The starting design was a 116-residue nanobody that sat side-on against a NUDIX family hydrolase from Rikenellaceae, meeting it with framework residues as well as CDR2 and CDR3.

Target sequence: MKTIFFNSRSLILCGEDRPGDEDPGAVIMVDNGEEALSEAIRTIDTNESISRLYILCQNIEDTYNRLRTRFTEIDAAGGLVRDSNGQYLLILRNGIWDLPKGKREKGEDVAQTAIREVMEETGIPAPEEGQLICVTDHTYRRDGQFVLKHTHWYAMKLVQPCSTKPQTEEGITRTAWVPAGEIGNYASQSYPSIREVLHTAGLV

Starting nanobody: EVQLVESGGGLVQAGGSLRLSCAASGSISGLLTMGWYRQAPGKQRVVVASIFDSGLTLYSNSVKGRFTISRDNAKNTVYLQMNSLKPEDTAVYYCWLYILPRGNYWGQGTQVTVSS

In silico complex, binder last:
Amino acid sequence: MKTIFFNSRSLILCGEDRPGDEDPGAVIMVDNGEEALSEAIRTIDTNESISRLYILCQNIEDTYNRLRTRFTEIDAAGGLVRDSNGQYLLILRNGIWDLPKGKREKGEDVAQTAIREVMEETGIPAPEEGQLICVTDHTYRRDGQFVLKHTHWYAMKLVQPCSTKPQTEEGITRTAWVPAGEIGNYASQSYPSIREVLHTAGLV
Amino acid sequence: EVQLVESGGGLVQAGGSLRLSCAASGSISGLLTMGWYRQAPGKQRVVVASIFDSGLTLYSNSVKGRFTISRDNAKNTVYLQMNSLKPEDTAVYYCWLYILPRGNYWGQGTQVTVSS
């Protein structure tokens, strides 16, 4: 299963079996060619009553690669930082709980981006890079074009204690070190993509 | 085999100025970010200012407008110009480097004491 987020709504590539989603905002389409993929994007983009649009796929990777051709693609990266006390670093960005992240800059690989954005947005020194947790996809419009942003999420470890400084220029007003048992409260107040990261990391 | 030479700390009256410097040498291929952190007694270490290879600078809110970070890439040296010093700036100031792929490197620390 592969999800592309349209704000709080989702375009979901799944296998050939119909999903058991009874939400009245759930719509099912079939990948039977390129016109179906163009129609899927147009449908979720223009119909705000749709919360989830499923595309039934024979091959999810094939459908995803064909769908991507309709977007200008960019890379971003972020981190899920754990401290020596087993607590996780979350940020309050524009009133919504989030993880530190940002766009890749020229000359970086995505792991470098993740570490840099953590340092910029929270003021901590470089955490130790761990494994890739997942890649989340988010889309938006820029200059009349669809952009597909691939955010690469890394597990990270902060060994030396350090106070944070939220980057207020980016709309970050608070940081929090959150014990694993309390993550669910923060996840309920976060973006769907962040809940996916936290779920993949085994925290929710 | 990363060497950091810090200088410029000391005792100064409130309203005064100091300039910290930190020269990096040795195995510094991959040096991306330089900066300064400080630790007051009984407090955790916290960022003062950072300067990235892109030219981006970050300042803590408490020093913004009073402190200026700069770097000389030819000498691999970072500077912190500290103006309008206040007693609450009293701390040990640590030079900090971020070097790919190995991570963080810290100076031994330089005491800055601001008397009222």

All structures and effects on binding were computed, not measured. Numbering runs sequentially along each chain and follows no antibody scheme.

The binder's Phe52, Leu56, Leu58, Trp96, Tyr98 and Leu100 lay along a helical stretch of the target that carries Gln112, Ile115, Met119 and Glu120. The target loop after it, Gly123 to Ala126, made backbone hydrogen bonds with binder Tyr37 and Asn104. The framework also lay against a second target loop, where binder Arg45 paired backbone to backbone with Ser163 and binder Lys64 formed a salt bridge with Glu169.

The first mutant combined F52W, L56T and Y98G. Once these were made, the predicted interaction was severely undermined. Binder Phe52 had rested on target Met119 and Glu120, Leu56 on Glu120, and Tyr98 on Ile115, Met119 and Ala126. The mutant could not be placed reliably. Glycine may have uncovered a hydrophobic patch, although the CDR2 changes could also have contributed.

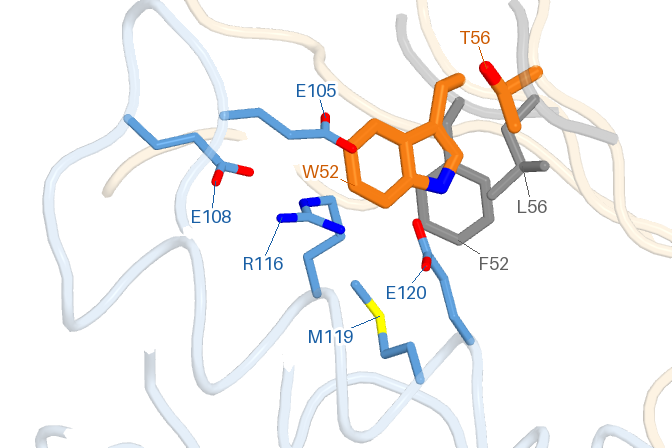
F52W and L56T overlaid on the earlier pose near target Arg116, Met119 and Glu120, with old side chains gray, new ones orange and target residues blue. Each close-up shows one of several predicted models, with close polar atoms joined by dashes; the text follows the consensus of the predictions, so the two can differ.

With Y98V and L100N, the nanobody was expected to bind far worse than the starting design. Binder Tyr98 and Leu100 had together reached from target Gln112 across Ile115 to Met119. No dependable pose emerged, but a short valine and a polar asparagine would plausibly cover that surface less well.

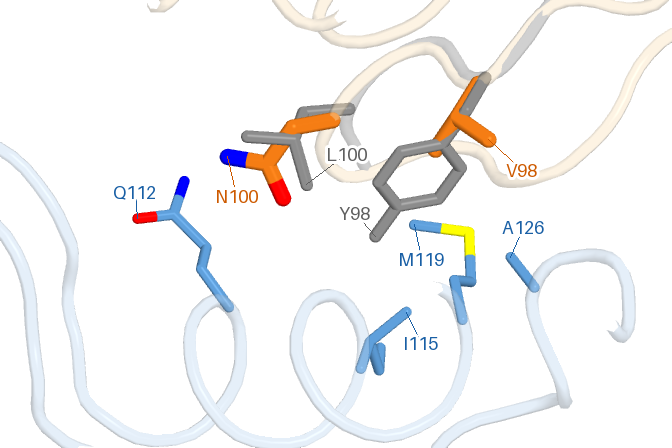
Y98V and L100N on the earlier pose, beside target Gln112, Ile115, Met119 and Ala126.

Under L58H, W96M and Y98W, the modelled interface became much weaker. Binder Leu58 had touched target Glu120, while Trp96 and Tyr98 had shared target Met119. Shrinking one aromatic residue and enlarging the other may have spoiled their joint fit, though the new arrangement was too uncertain to tell.

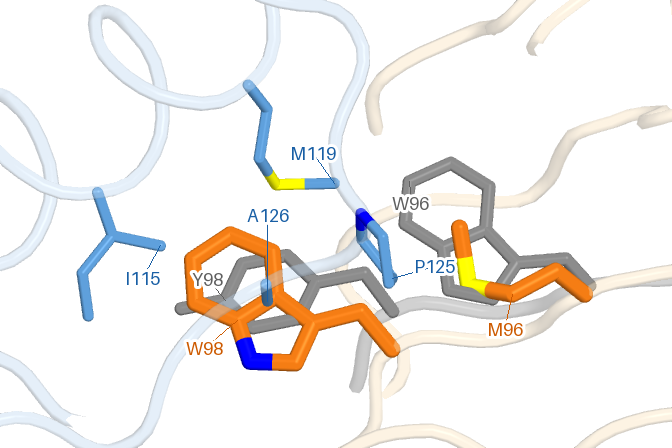
Y98W and W96M with target Ile115, Met119, Pro125 and Ala126.

The binder was next altered by L56V, I99L and P101G, and its predicted grip was thereby tightened. Binder Leu56 had touched target Glu120, whereas Val56 had no lasting contact, and positions 99 and 101 had none before or after. These contacts do not explain the gain; perhaps glycine let CDR3 settle more comfortably than proline had. All three substitutions were carried forward as the working design.

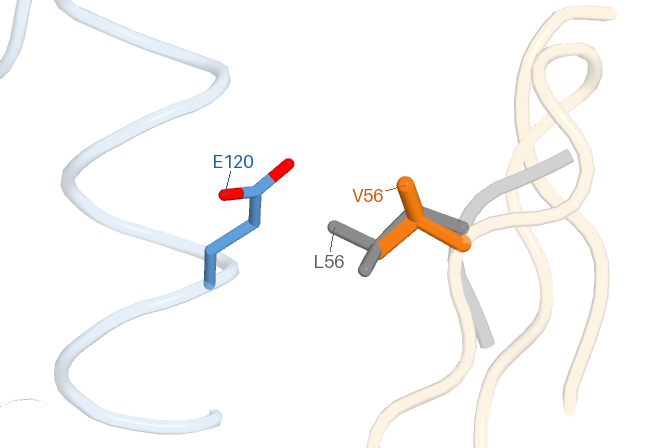
L56V beside target Glu120.

Relative to this working design, F52S, Y98S and L100R made a far poorer predicted binder. Binder Phe52 had been lying on target Arg116, Met119 and Glu120, Tyr98 on Met119 and Ala126, and Leu100 on Gln112. The mutant found no clear position. Two serines would offer little of the rings' packing surface, and the arginine's effect could not be separated from theirs.

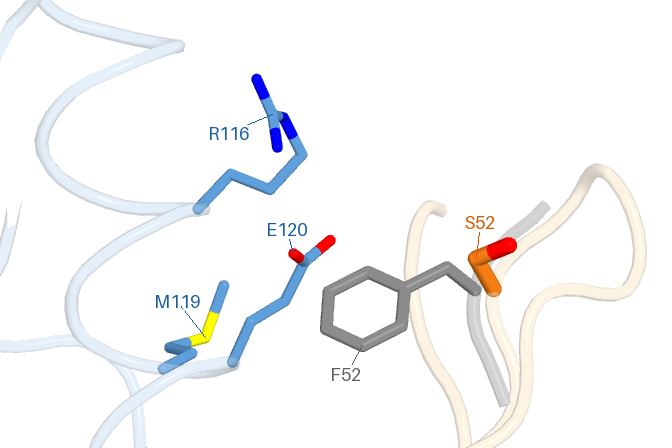
F52S on the earlier pose, with target Arg116, Met119 and Glu120.

Once V56Y, L58Y and N104W were introduced, the computed interaction was greatly weakened. Binder Val56 had lacked a steady partner and Leu58 had touched target Glu120, while Asn104 had lain against target Pro125 and hydrogen-bonded to the backbone of Ala126. No trustworthy complex resulted. Tryptophan probably could not reproduce that bond, and three larger side chains may have crowded the interface.

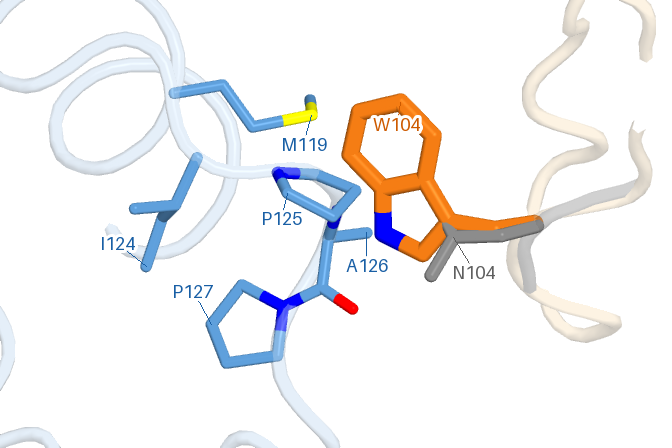
N104W overlaid on the earlier pose, near target Ile124, Pro125, Ala126 and Pro127.

Given D53S, V56L and Y98F, the nanobody was predicted to bind much worse. Of these binder residues only Tyr98 had steadily touched the target, at Met119 and Ala126, and the mutant's placement was unresolved. Phenylalanine removes just the hydroxyl, for which no hydrogen bond to the target had been seen. The contacts therefore gave no clear cause, and the CDR2 changes may have mattered too.

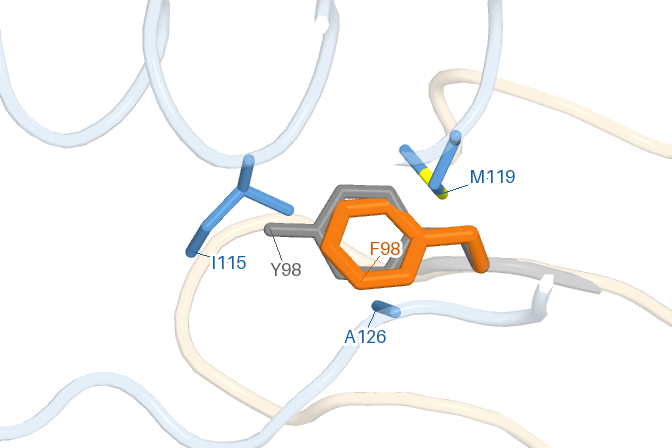
Y98F on the earlier pose, with target Ile115, Met119 and Ala126.

Under L58W and N104S, the predicted interface became far weaker. Binder Leu58 had fitted against target Glu120, and Asn104 had reached the backbone of target Ala126. With no reliable pose to inspect, one reading was that tryptophan was too bulky for the first site, serine too short for the second, or both.

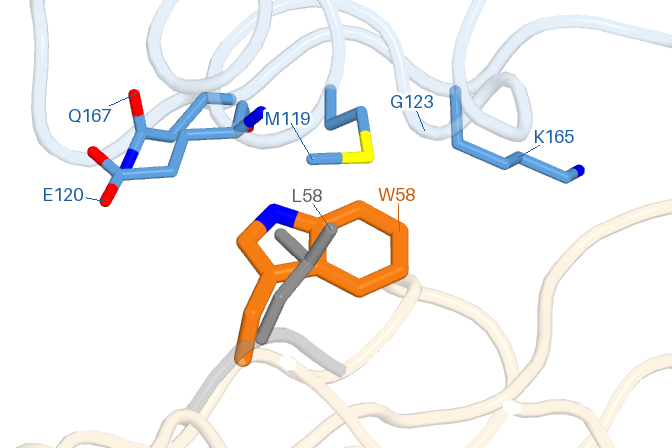
L58W on the earlier pose, among target Glu120, Gly123, Lys165 and Gln167.

The next mutant carried L58F and Y98G, which sharply loosened the modelled grip. It placed a ring where binder Leu58 had met target Glu120 and removed the one covering target Met119 and Ala126. As with the earlier glycine at binder position 98, no settled pose remained, which was consistent with lost packing but did not prove it.

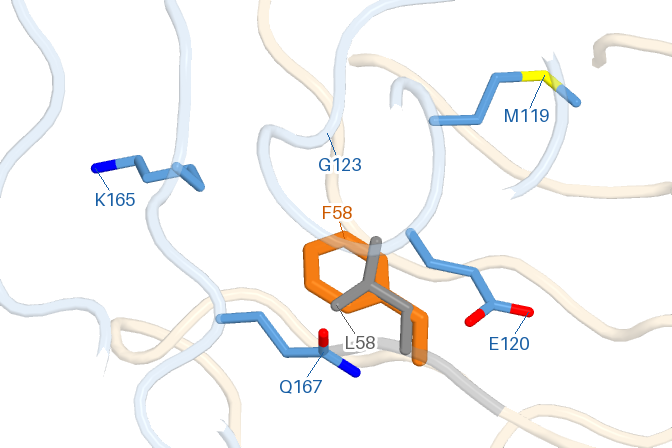
L58F overlaid on the earlier pose, near target Met119, Glu120 and Gly123.

F52H with Y98H gave what was predicted to be a much worse binder. The two original binder rings had both touched target Met119, and the mutant could not be positioned with confidence. Histidine keeps a flat ring but is smaller and more polar, so it may be a poor partner for methionine.

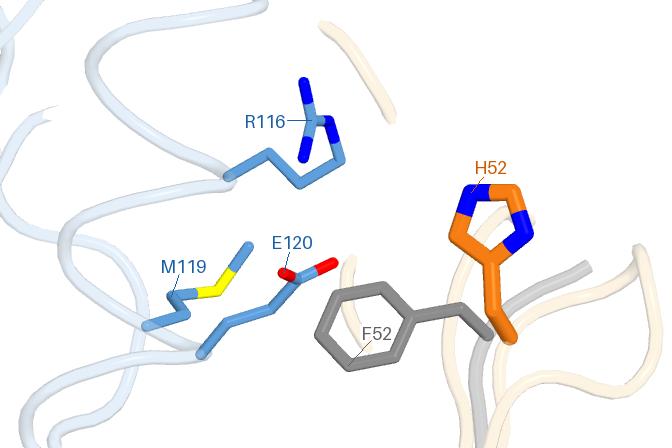
F52H on the earlier pose, beside target Arg116, Met119 and Glu120.

Relative to the working design, L58F and L100I made the nanobody a far poorer binder in the prediction. The two binder leucines had touched target Glu120 and Gln112, respectively. Both replacements were hydrophobic, yet no convincing pose survived, suggesting that shape mattered at one site at least.

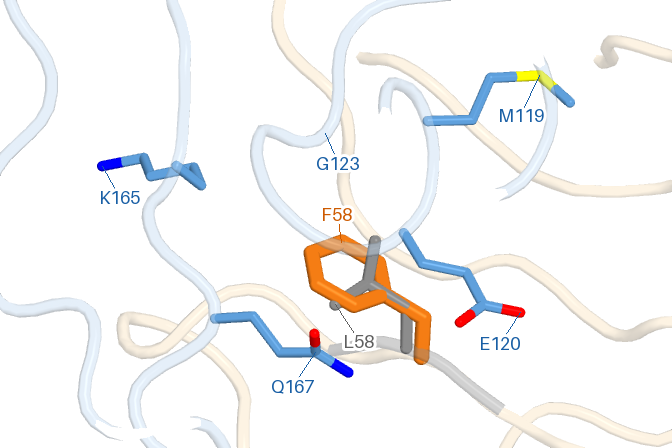
L58F on the earlier pose, with target Glu120, Lys165 and Gln167.

Once T33R, F52Y and L100Y were made, the expected interaction was badly undermined. Binder Thr33 had made no regular contact, whereas Phe52 had rested on target Arg116, Met119 and Glu120, and Leu100 on Gln112. The new contacts were uncertain. A long charged side chain or either added hydroxyl may have been hard to accommodate.

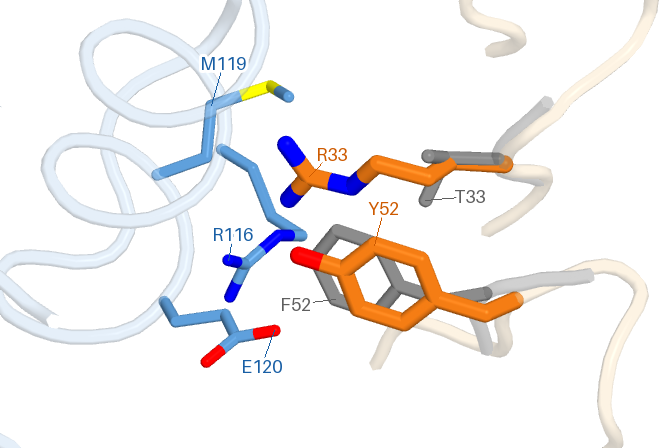
F52Y and T33R on the earlier pose, near target Arg116, Met119 and Glu120.

With F52R and L100F, the nanobody was predicted to bind far better. Where binder Phe52 had offered only packing, Arg52 formed salt bridges with target Glu105 and Glu120. It also lay against target Arg116, a like charge whose repulsion the two glutamates presumably outweighed. Binder Phe100 kept the contact with target Gln112, and binder Asn61 gained a hydrogen bond to target Thr168. Charge pairing was the likeliest explanation, although neither substitution was tested alone. Both entered the working design.

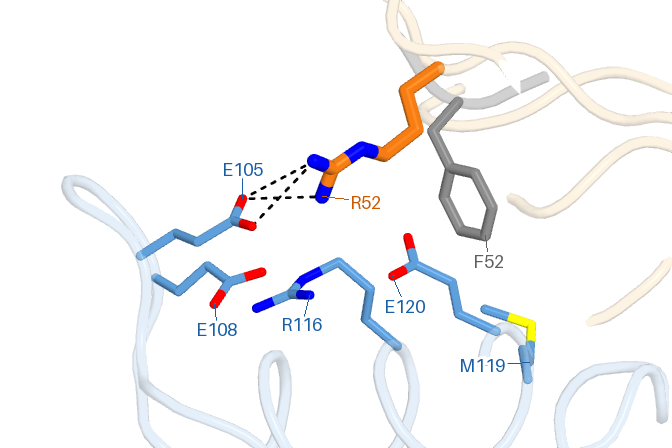
F52R with target Glu105, Glu108, Arg116, Met119 and Glu120.

Under R52K, Y98D and N104V, the computed interface became much weaker than in that new working design. The mutant had no well-defined pose. Lysine kept the charge of binder Arg52 but may not have spanned both target glutamates. Aspartate put a charge where tyrosine had covered target Ile115 and Met119, and valine's side chain could not hydrogen-bond to target Ala126.

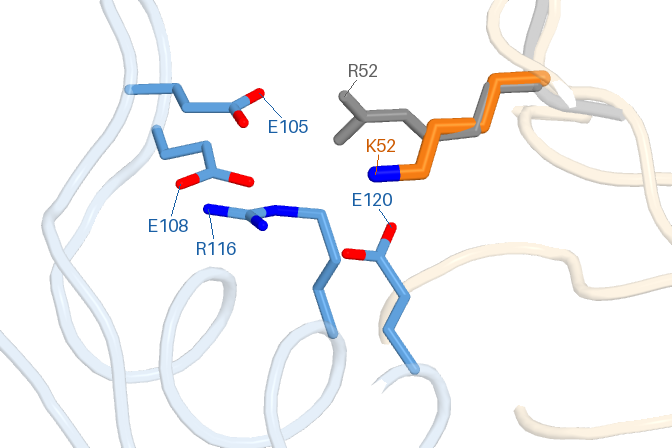
R52K on the earlier pose, among target Glu105, Glu108, Arg116 and Glu120.

The binder was then altered by R52F, Y98F and F100L, and its predicted grip was greatly loosened. The reversions removed the arginine that had bridged target Glu105 and Glu120 and the ring beside target Gln112. This mutant differed from the previous working design only by Y98F, yet could not be placed reliably, hinting that the hydroxyl of binder Tyr98 mattered in a way the contacts did not show.

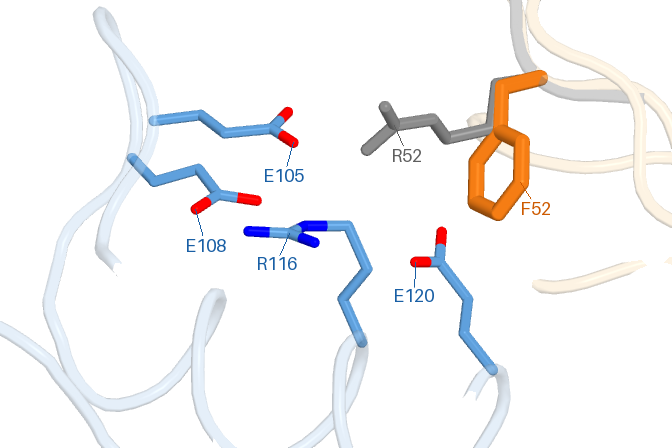
R52F overlaid on the earlier pose, with target Glu105, Glu108, Arg116 and Glu120.

The best design overall carried F52R, L56V, I99L, L100F and P101G. It had a confidently modelled interface and was predicted to bind far better than the start.

Final sequence: EVQLVESGGGLVQAGGSLRLSCAASGSISGLLTMGWYRQAPGKQRVVVASIRDSGVTLYSNSVKGRFTISRDNAKNTVYLQMNSLKPEDTAVYYCWLYLFGRGNYWGQGTQVTVSS

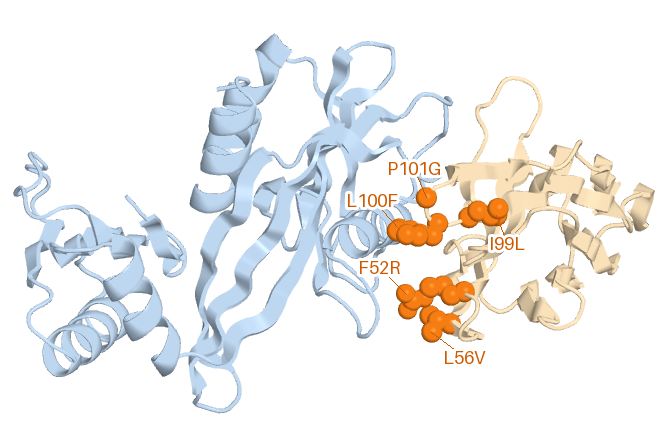
The final complex, with the target pale blue, the binder pale orange and side chains that differ from the start as orange spheres.

Against this target, the predictions favored an arginine at binder position 52, paired with target Glu105 and Glu120, together with a phenylalanine at 100 against target Gln112. They favored keeping binder Trp96 and Tyr98 over the target's hydrophobic Ile115, Met119, Pro125 and Ala126, a leucine at binder position 58, and an asparagine at 104 to bond with the target backbone. Binder positions 56, 99 and 101 needed no steady contact. The framework, never varied, supplied the rest: packing from Gln44, Val46 and Val47, hydrogen bonds from Tyr37, Arg45, Asn61 and Trp106, and a salt bridge from Lys64.

The predictions disfavored replacing binder Tyr98 or Asn104 and putting a ring at position 58. Each such substitution came with others, so these are cautions drawn from a repeated pattern, without a separate test of each residue.